Antibody Fv variants against an HPr domain-containing protein

The target is an HPr domain-containing protein from Bacillota: MSEEKALVTIRNDVIHFRPIARLKDLGRKLDVDIYLSYQGETFSISSIIAITAWELQRGCQIEVLVRGTGDVSSELRTIVAFVEGGWGE

The starting Fv, with VH and VL each numbered sequentially: VH: QVQLVQSGAEVKKPGSSVKVSCKASGGIDESTVLSWVRQAPGQGLEYLGYIGPYYDETNYNEKFKGRVTITADKSTSTAYMELSSLRSEDTAVYYCARERYDDSRYYFSEDVWGQGTMVTVSS VL: DVVMTQSPLSLPVTLGQPASISCRSSQSLLGPRGSLFLNWFQQRPGQSPRRLIYKASNRDSGVPDRFSGSGSGTDFTLKISRVEAEDVGVYYCMQSLKLPYTFGQGTKLEIK

The two are predicted to dock like this:
Amino acid sequence: MSEEKALVTIRNDVIHFRPIARLKDLGRKLDVDIYLSYQGETFSISSIIAITAWELQRGCQIEVLVRGTGDVSSELRTIVAFVEGGWGE
Amino acid sequence: QVQLVQSGAEVKKPGSSVKVSCKASGGIDESTVLSWVRQAPGQGLEYLGYIGPYYDETNYNEKFKGRVTITADKSTSTAYMELSSLRSEDTAVYYCARERYDDSRYYFSEDVWGQGTMVTVSS
Amino acid sequence: DVVMTQSPLSLPVTLGQPASISCRSSQSLLGPRGSLFLNWFQQRPGQSPRRLIYKASNRDSGVPDRFSGSGSGTDFTLKISRVEAEDVGVYYCMQSLKLPYTFGQGTKLEIK
């Protein structure tokens, strides 16, 4: 198992249920586990409801951690691009 | 009209397990959450945990330290709560409740509750 | 766990008069965007609970406008402007900011 992480800044006005679900689906497609951290809390991306309580908005900074069986650098870059690009919105 | 129908009352011995079912007649979609709450006789409400069946999201009250398991079957729109290693203080009415996440509220819509299932733990 | 403390625990009220129930949390329920993650539930005698108010002050659909919620950080209030016979029951506050969600002890509203 290897893991990589990055800090990303939210550009969306608000991150609600569906954007988070899209990121979970991206992690499944890439065959990696995704964890998000904000203000001292960490959740797996599978904890969609818990993450909605963060009410993430423009300017919030989160840490994205990607965990997988091999080198996950390219998966992390794809996920960071997705998040910084607006979570498919 | 959406209804949650729970399985019938149970009498259990200490140390055994109970599994309570909850069928949501309105079905389950991607934003549906089913929660379990219990109420001991004459007491208040205590939250046990929830499941989001579409994405298989679960969360448990750590007070129960692995004694509670919440599962769901999307094809039958039914959630289950299993509580193991039963003690007399687990005697309570167990409720399920359904909510759907509502983006416009950035929170859950109106809840729907099951009728409750009495579980009595006695020797 | 976040401890929720209600007062009073018993509230006898004359029909048509106002009622007020307080709820205090052991830590702030203020979310990152300023939402207050405090909910109010009603449980009528012999019935399942029902949410009345979410995020401190928002009434659910079908909840009479005589019910109102207010509060800040750790101190919250449910008010009933004119109590009706159907309002008899137990009222619970619940925080939904930190897992596990936790309820107050309940306030039993009775008609005197």
């Amino acid at each position: 198992m290897s893991e990589e992480k990055a800090l990303v800044t939210i550009r969306n006005d608000v991150i609600h249920f569906r954007p988070i679900a899209r990121l979970k689906d991206l992690g499944r497609k890439l065959d990696v586990d995704i964890y998000l951290s904000y203000q001292g809390e960490t959740f797996s991306i599978s904890s969609i409801i818990a993450i909605t309580a963060w009410e993430l908005q423009r300017g919030c900074q989160i840490e994205v951690l990607v965990r997988g069986t091999g080198d996950v650098s390219s998966e992390l870059r794809t996920i960071v691009a997705f998040v910084e690009g607006g979570w498919g919105e | 009209q959406v209804q949650l129908v729970q399985s019938g009352a149970e009498v259990k011995k200490p140390g055994s397990s109970v599994k309570v079912s909850c069928k949501a007649s309105g079905g389950i979609d991607e934003s549906t959450v089913l929660s379990w709450v219990r109420q001991a006789p004459g007491q208040g409400l205590e939250y046990l945990g929830y499941i989001g069946p579409y994405y298989d999201e679960t969360n448990y009250n750590e007070k129960f330290k692995g004694r509670v398991t919440i599962t769901a079957d999307k094809s039958t729109s039914t959630a289950y709560m299993e509580l193991s290693s039963l003690r007399s203080e687990d005697t309570a009415v167990y409720y399920c409740a359904r909510e759907r996440y509502d983006d416009s509220r950035y929170y859950f819509s109106e809840d729907v509750w099951g009728q409750g299932t009495m579980v009595t733990v006695s020797s | 766990d976040v401890v929720m403390t209600q007062s009073p625990l018993s509230l006898p009220v004359t029909l048509g008069q106002p009622a007020s129930i307080s709820c205090r949390s052991s830590q702030s329920l203020l979310g990152p965007r300023g939402s207050l993650f405090l909910n109010w539930f009603q449980q009528r005698p012999g019935q399942s609970p029902r949410r009345l108010i979410y995020k401190a002050s928002n009434r659910d659909s079908g909840v009479p406008d005589r019910f109102s919620g207010s509060g800040s950080g750790t101190d919250f209030t449910l008010k009933i402007s004119r109590v009706e016979a159907e309002d008899v029951g137990v009222y619970y506050c619940m925080q939904s900011l930190k897992l596990p969600y936790t309820f107050g002890q309940g306030t039993k509203l009775e008609i005197k």

Every structure and binding outcome here is a prediction from a modeled interface, and none is measured.

What happens with VH D103S, in CDR-H3, where the aspartate lies against target H16 and hydrogen-bonds to it?

Prediction: The variant ranks about level with the starting design, which remains the parent. Serine only grazes H16, and VH Y106 also loses its packing there. The aspartate's hydrogen bond appears dispensable.

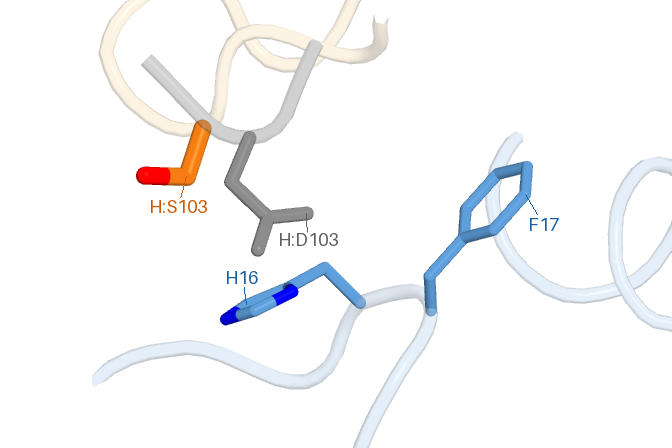
VH D103S near target H16 and F17, with the old side chain gray, the new one orange and target residues blue. The close-ups each come from a single predicted structure, whose polar contacts are dashed; a bond that most other predictions lack is treated as absent in the text.

In CDR-L1, VL R33 touches target V14, E55 and Q57 and hydrogen-bonds to Q57. What does R33Q do?

Prediction: It ranks better and becomes the parent. Glutamine keeps the Q57 bond and the E55 contact, and adds hydrogen bonds to target Y38 and the W54 backbone. A compact amide, able both to donate and to accept, probably suits these polar groups better than the long arginine.

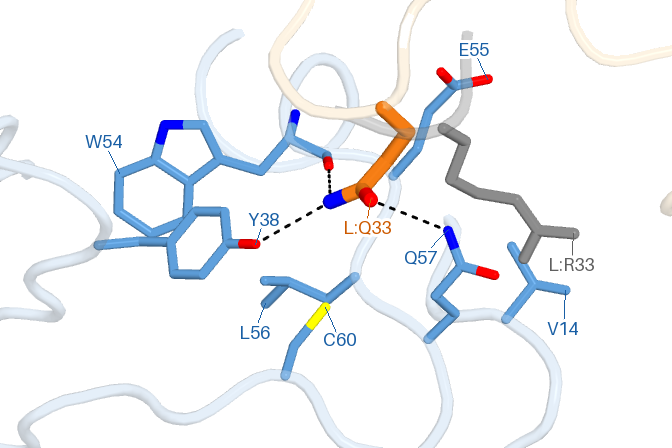
VL R33Q among target V14, Y38, W54, E55 and Q57.

What if VH E57R in CDR-H2 is paired with VL Y101F in CDR-L3, where the glutamate rests on target I48 and the tyrosine just brushes target I49?

Prediction: The pair is predicted to weaken binding greatly and is dropped. Arginine lies against target K24, phenylalanine meets I49, and VL Q33 loses its bond to target Q57. Leaving I48 and bringing a positive charge near a lysine may be the cost, though neither substitution is tested alone.

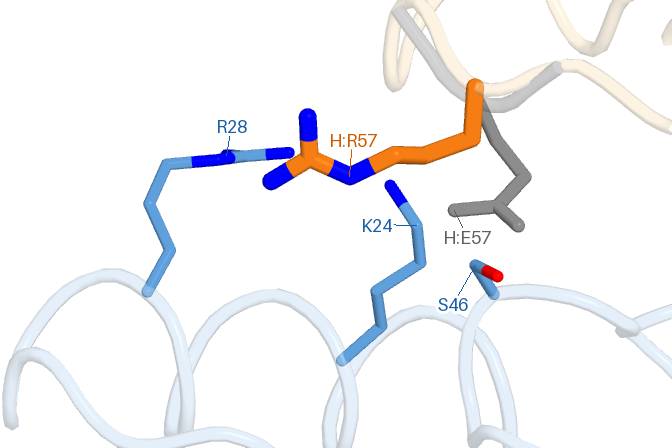
VH E57R near target K24, R28 and S46, with the old binder laid onto the new pose.

In CDR-H1, VH E30 lies against target R18 and forms salt bridges with R18 and R22, while VH S31 grazes R18. How do E30D and S31A fare together?

Prediction: This variant ranks better, and both substitutions carry forward. Aspartate keeps only the R18 bridge, and alanine lightly touches target F17 and R18. VH Y55 regains contact with F17 as VH V33 loses it, and VH F108 returns to target I49. The smaller residues may let nearby aromatic rings settle, but their separate roles are unknown.

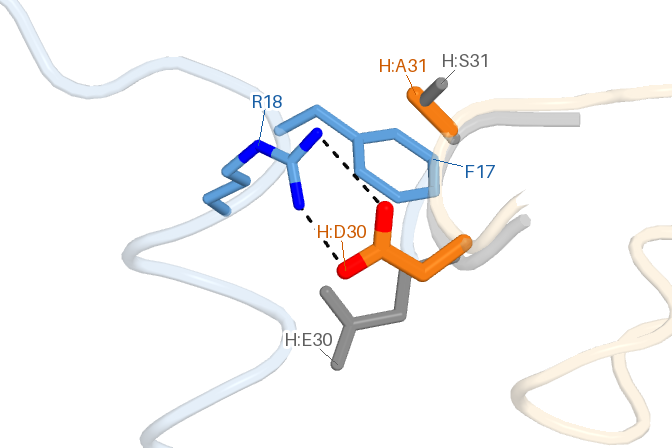
VH E30D and S31A beside target F17 and R18, with the old binder laid onto the new pose.

VH Y55 in CDR-H2 contacts target F17, A21 and I48, and its backbone bonds to K24, while VL P32 in CDR-L1 sits against target Y38 and W54. What follows from VH Y55F with VL P32V?

Prediction: Binding is predicted to weaken, so the parent stays. Phenylalanine trades A21 for target I49, and valine adds target Q39 to the proline's contacts. These changes do not explain the decline, although losing the hydroxyl or the proline's rigidity could matter.

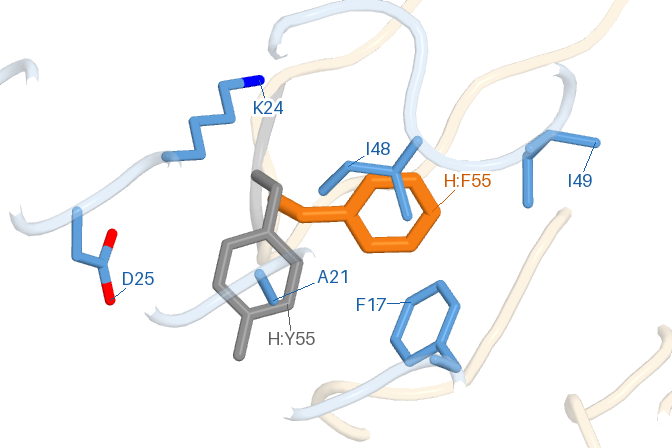
VH Y55F among target F17, A21, K24, I48 and I49.

What is the effect of VL S35F, at a CDR-L1 serine that hydrogen-bonds to target E55?

Prediction: The variant ranks far worse and is set aside. Phenylalanine presses against E55 but offers no hydrogen bond. Covering a carboxylate with a bulky nonpolar ring while removing one of its partners is probably costly.

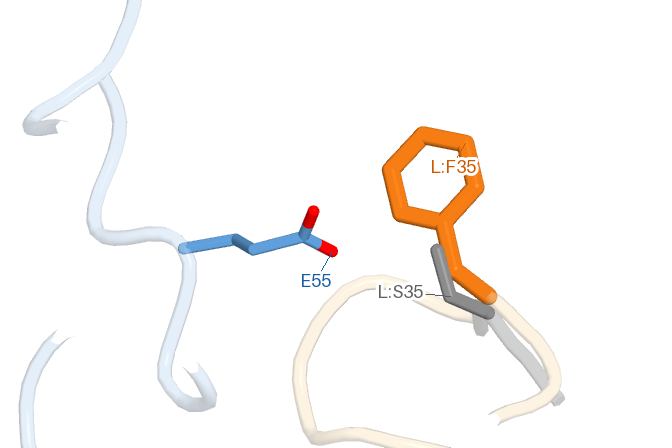
VL S35F beside target E55.

VL Q33 touches target E55 and Q57 and hydrogen-bonds to Y38, Q57 and the W54 backbone. How does Q33M compare?

Prediction: Methionine is predicted to weaken binding sharply, and glutamine stays. The new side chain touches target Y38, E55, Q57 and C60 but makes none of those hydrogen bonds. Since the two residues are similar in size, this site seems to depend on polar bonding more than on filled space.

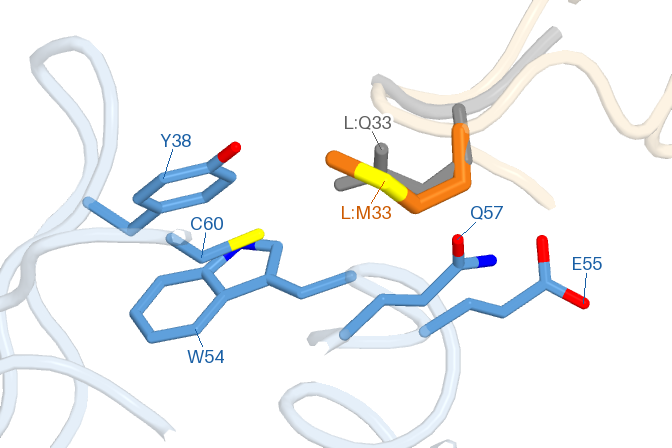
VL Q33M among target Y38, W54, E55, Q57 and C60.

What comes of VH G52F, at a CDR-H2 glycine with no consistent target contact?

Prediction: The substitution is predicted to strengthen binding and joins the parent. The ring meets target F17, I48 and I49, probably burying hydrophobic surface that glycine cannot reach. VH A31 also settles against F17, and VH R100 no longer lies close to the like-charged target R18, which may help too.

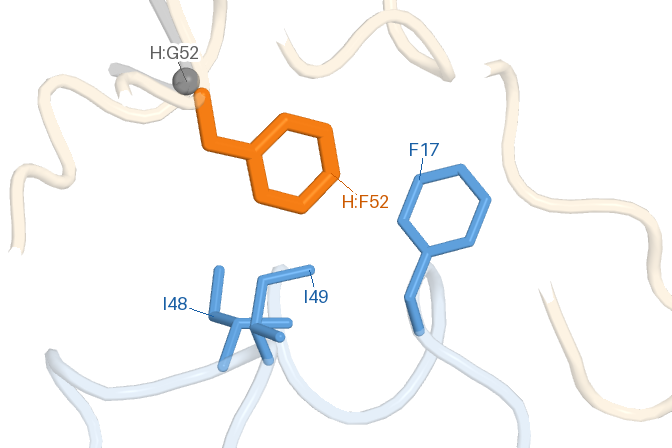
VH G52F with target F17, I48 and I49.

VH A31 now rests on target F17, and VL Q33 still bonds to target Y38, W54 and Q57. What do VH A31M and VL Q33S do together?

Prediction: They rank worse, and neither is kept. Methionine touches target F17 and R18, serine bonds only to target E55, and VH D103 loses its packing against target H16. Serine may be too short to reach the glutamine's partners, a reading that agrees with Q33M, but A31M could share the blame.

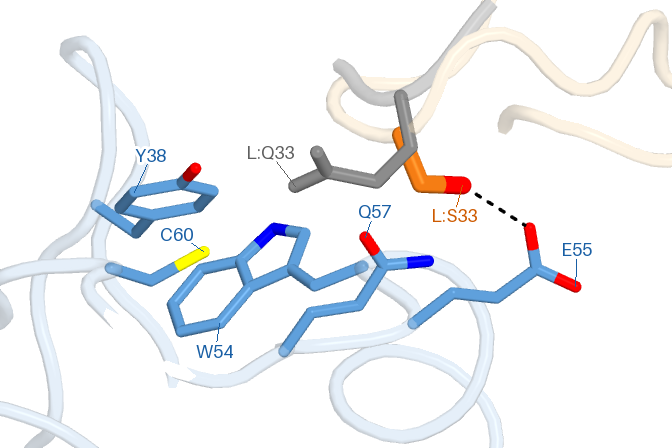
VL Q33S near target Y38, W54, E55 and Q57.

In CDR-H3, VH Y106 lies across target V14, I15, H16 and E55 and hydrogen-bonds to the backbone of I15 and L56. Where does Y106L rank?

Prediction: It comes out about even, leaving the parent in place. Leucine retains only the V14 and E55 contacts. The tyrosine's hydrogen bonds may bring little net gain, perhaps because they replace similar bonds to water.

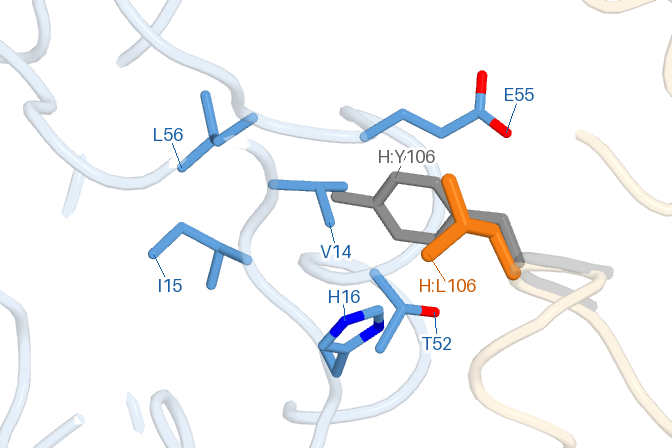
VH Y106L among target V14, I15, H16, E55 and L56.

What about VH Y55Q with VH Y106H, replacing one tyrosine on target F17, A21 and I48 and another on target V14, I15, H16 and E55?

Prediction: Predicted binding hardly changes, and the parent is retained. Glutamine leaves F17 and A21, keeps I48, and adds a side-chain hydrogen bond to target K24. Histidine preserves the I15 backbone bond and touches H16 and E55. The new polar contact may offset the lost packing.

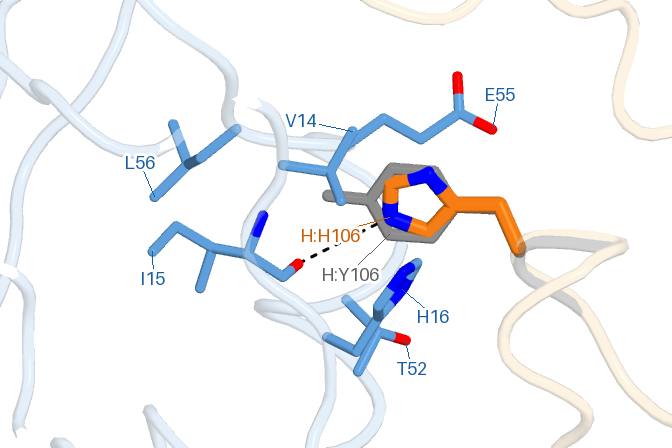
VH Y106H near target V14, I15, H16 and E55.

How does VH Y106F fare alongside VL Q33N, given the tyrosine's bonds to target I15 and L56 and the glutamine's to target Y38, W54 and Q57?

Prediction: The variant ranks much like the parent and is not adopted. Phenylalanine keeps the ring's packing without its hydrogen bonds. Asparagine loses Q57 but bonds to target Y38 and the backbone of W54 and E55, suggesting that a shorter amide can do much the same job.

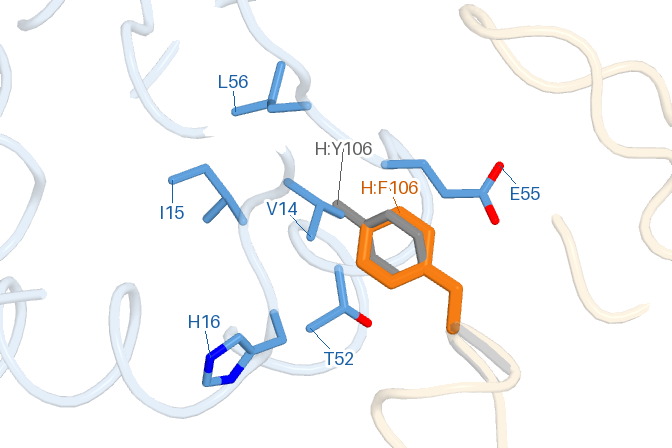
VH Y106F among target V14, I15, H16, E55 and L56.

VH Y101 in CDR-H3 leans on target F17 and T52. What if VH Y101L accompanies VL Q33N, again shortening the amide that bonds to target Y38, W54 and Q57?

Prediction: There is no clear change in rank, so the parent stands. Leucine holds F17 but loses T52, and asparagine again bonds to Y38 and the W54 and E55 backbone. Elsewhere, VH E57 gains packing against target I49 and VH D102 makes a backbone hydrogen bond to target H16, which may compensate for the missing ring.

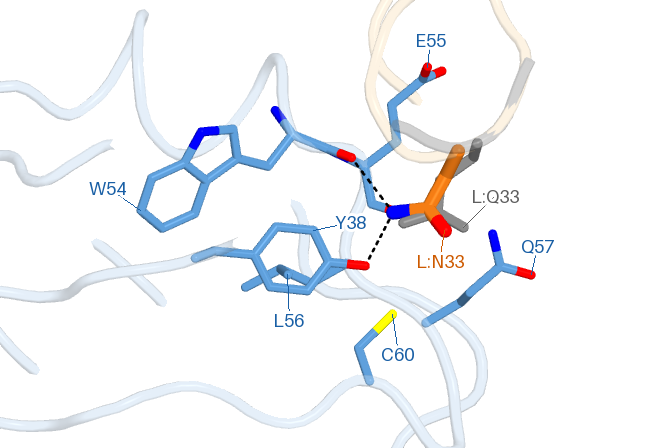
VL Q33N near target Y38, W54, E55 and Q57.

VH E57 touches target S47 and I48 and hydrogen-bonds to the backbone of I48 and I49, while VH F108 in CDR-H3 rests on I49. What results from E57Y with F108D?

Prediction: A large loss of binding is predicted, and both substitutions are discarded. Tyrosine lies on target S46 and S47 without the backbone bonds, and aspartate makes no lasting target contact. The glutamate probably caps the start of a target helix, while the phenylalanine helps bury I49. Either loss, or both, could account for the drop.

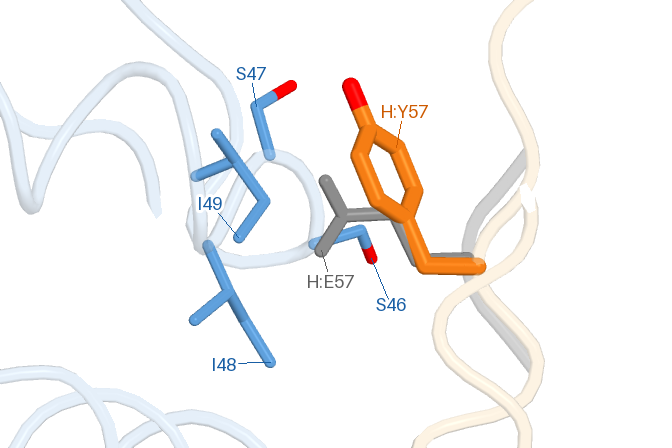
VH E57Y beside target S46, S47, I48 and I49.

What does VL K98R do in CDR-L3, where the lysine forms a salt bridge with target E41?

Prediction: The ranking is essentially unchanged, and lysine stays. Arginine makes the same bridge, so either positive side chain seems to serve.

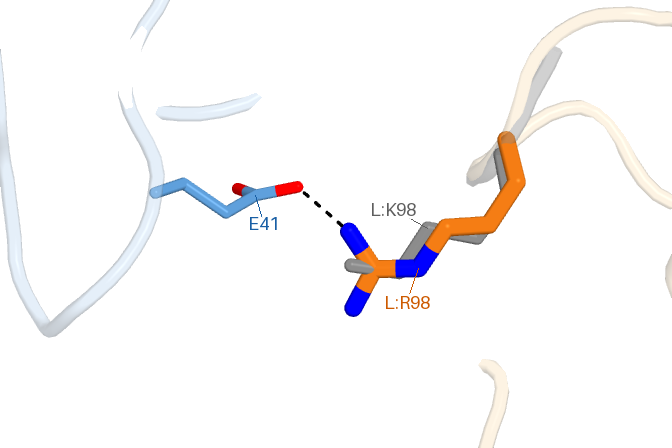
VL K98R beside target E41.

The best design overall carries VH E30D, S31A and G52F with VL R33Q. It ranks far better than the start, and its interface is predicted with confidence.

Its sequence: VH: QVQLVQSGAEVKKPGSSVKVSCKASGGIDDATVLSWVRQAPGQGLEYLGYIFPYYDETNYNEKFKGRVTITADKSTSTAYMELSSLRSEDTAVYYCARERYDDSRYYFSEDVWGQGTMVTVSS VL: DVVMTQSPLSLPVTLGQPASISCRSSQSLLGPQGSLFLNWFQQRPGQSPRRLIYKASNRDSGVPDRFSGSGSGTDFTLKISRVEAEDVGVYYCMQSLKLPYTFGQGTKLEIK

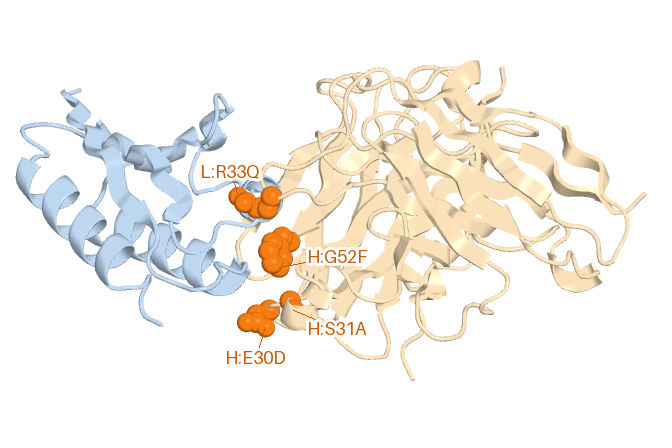
The final complex, with the target pale blue, the binder pale orange and the side chains that differ from the start as orange spheres.

Against this target, the predictions favor hydrophobic cover over target F17, I48 and I49. An aromatic ring at VH 52 adds to the cover from VH Y50, Y55, Y101 and F108, and the short VH D30 and A31 are favored as a pair beside target R18 and F17. Around this patch, they favor specific polar partners: glutamate at VH 57 for the target I48 and I49 backbone, an amide at VL 33 for target Y38 and the W54 backbone, and a small hydrogen-bond donor at VL 35 for target E55. Positive residues at VL 55 and 98 pair with target E55 and E41.

VH 103 and 106 appear tolerant, despite the extensive contacts of Y106. The clearest thing to avoid is a nonpolar residue at VL 33 or 35, where packing is not predicted to make up for lost hydrogen bonds. Replacing VH E57, making VH 108 acidic and combining VH Y55F with VL P32V also look unfavorable, though that evidence comes only from paired substitutions.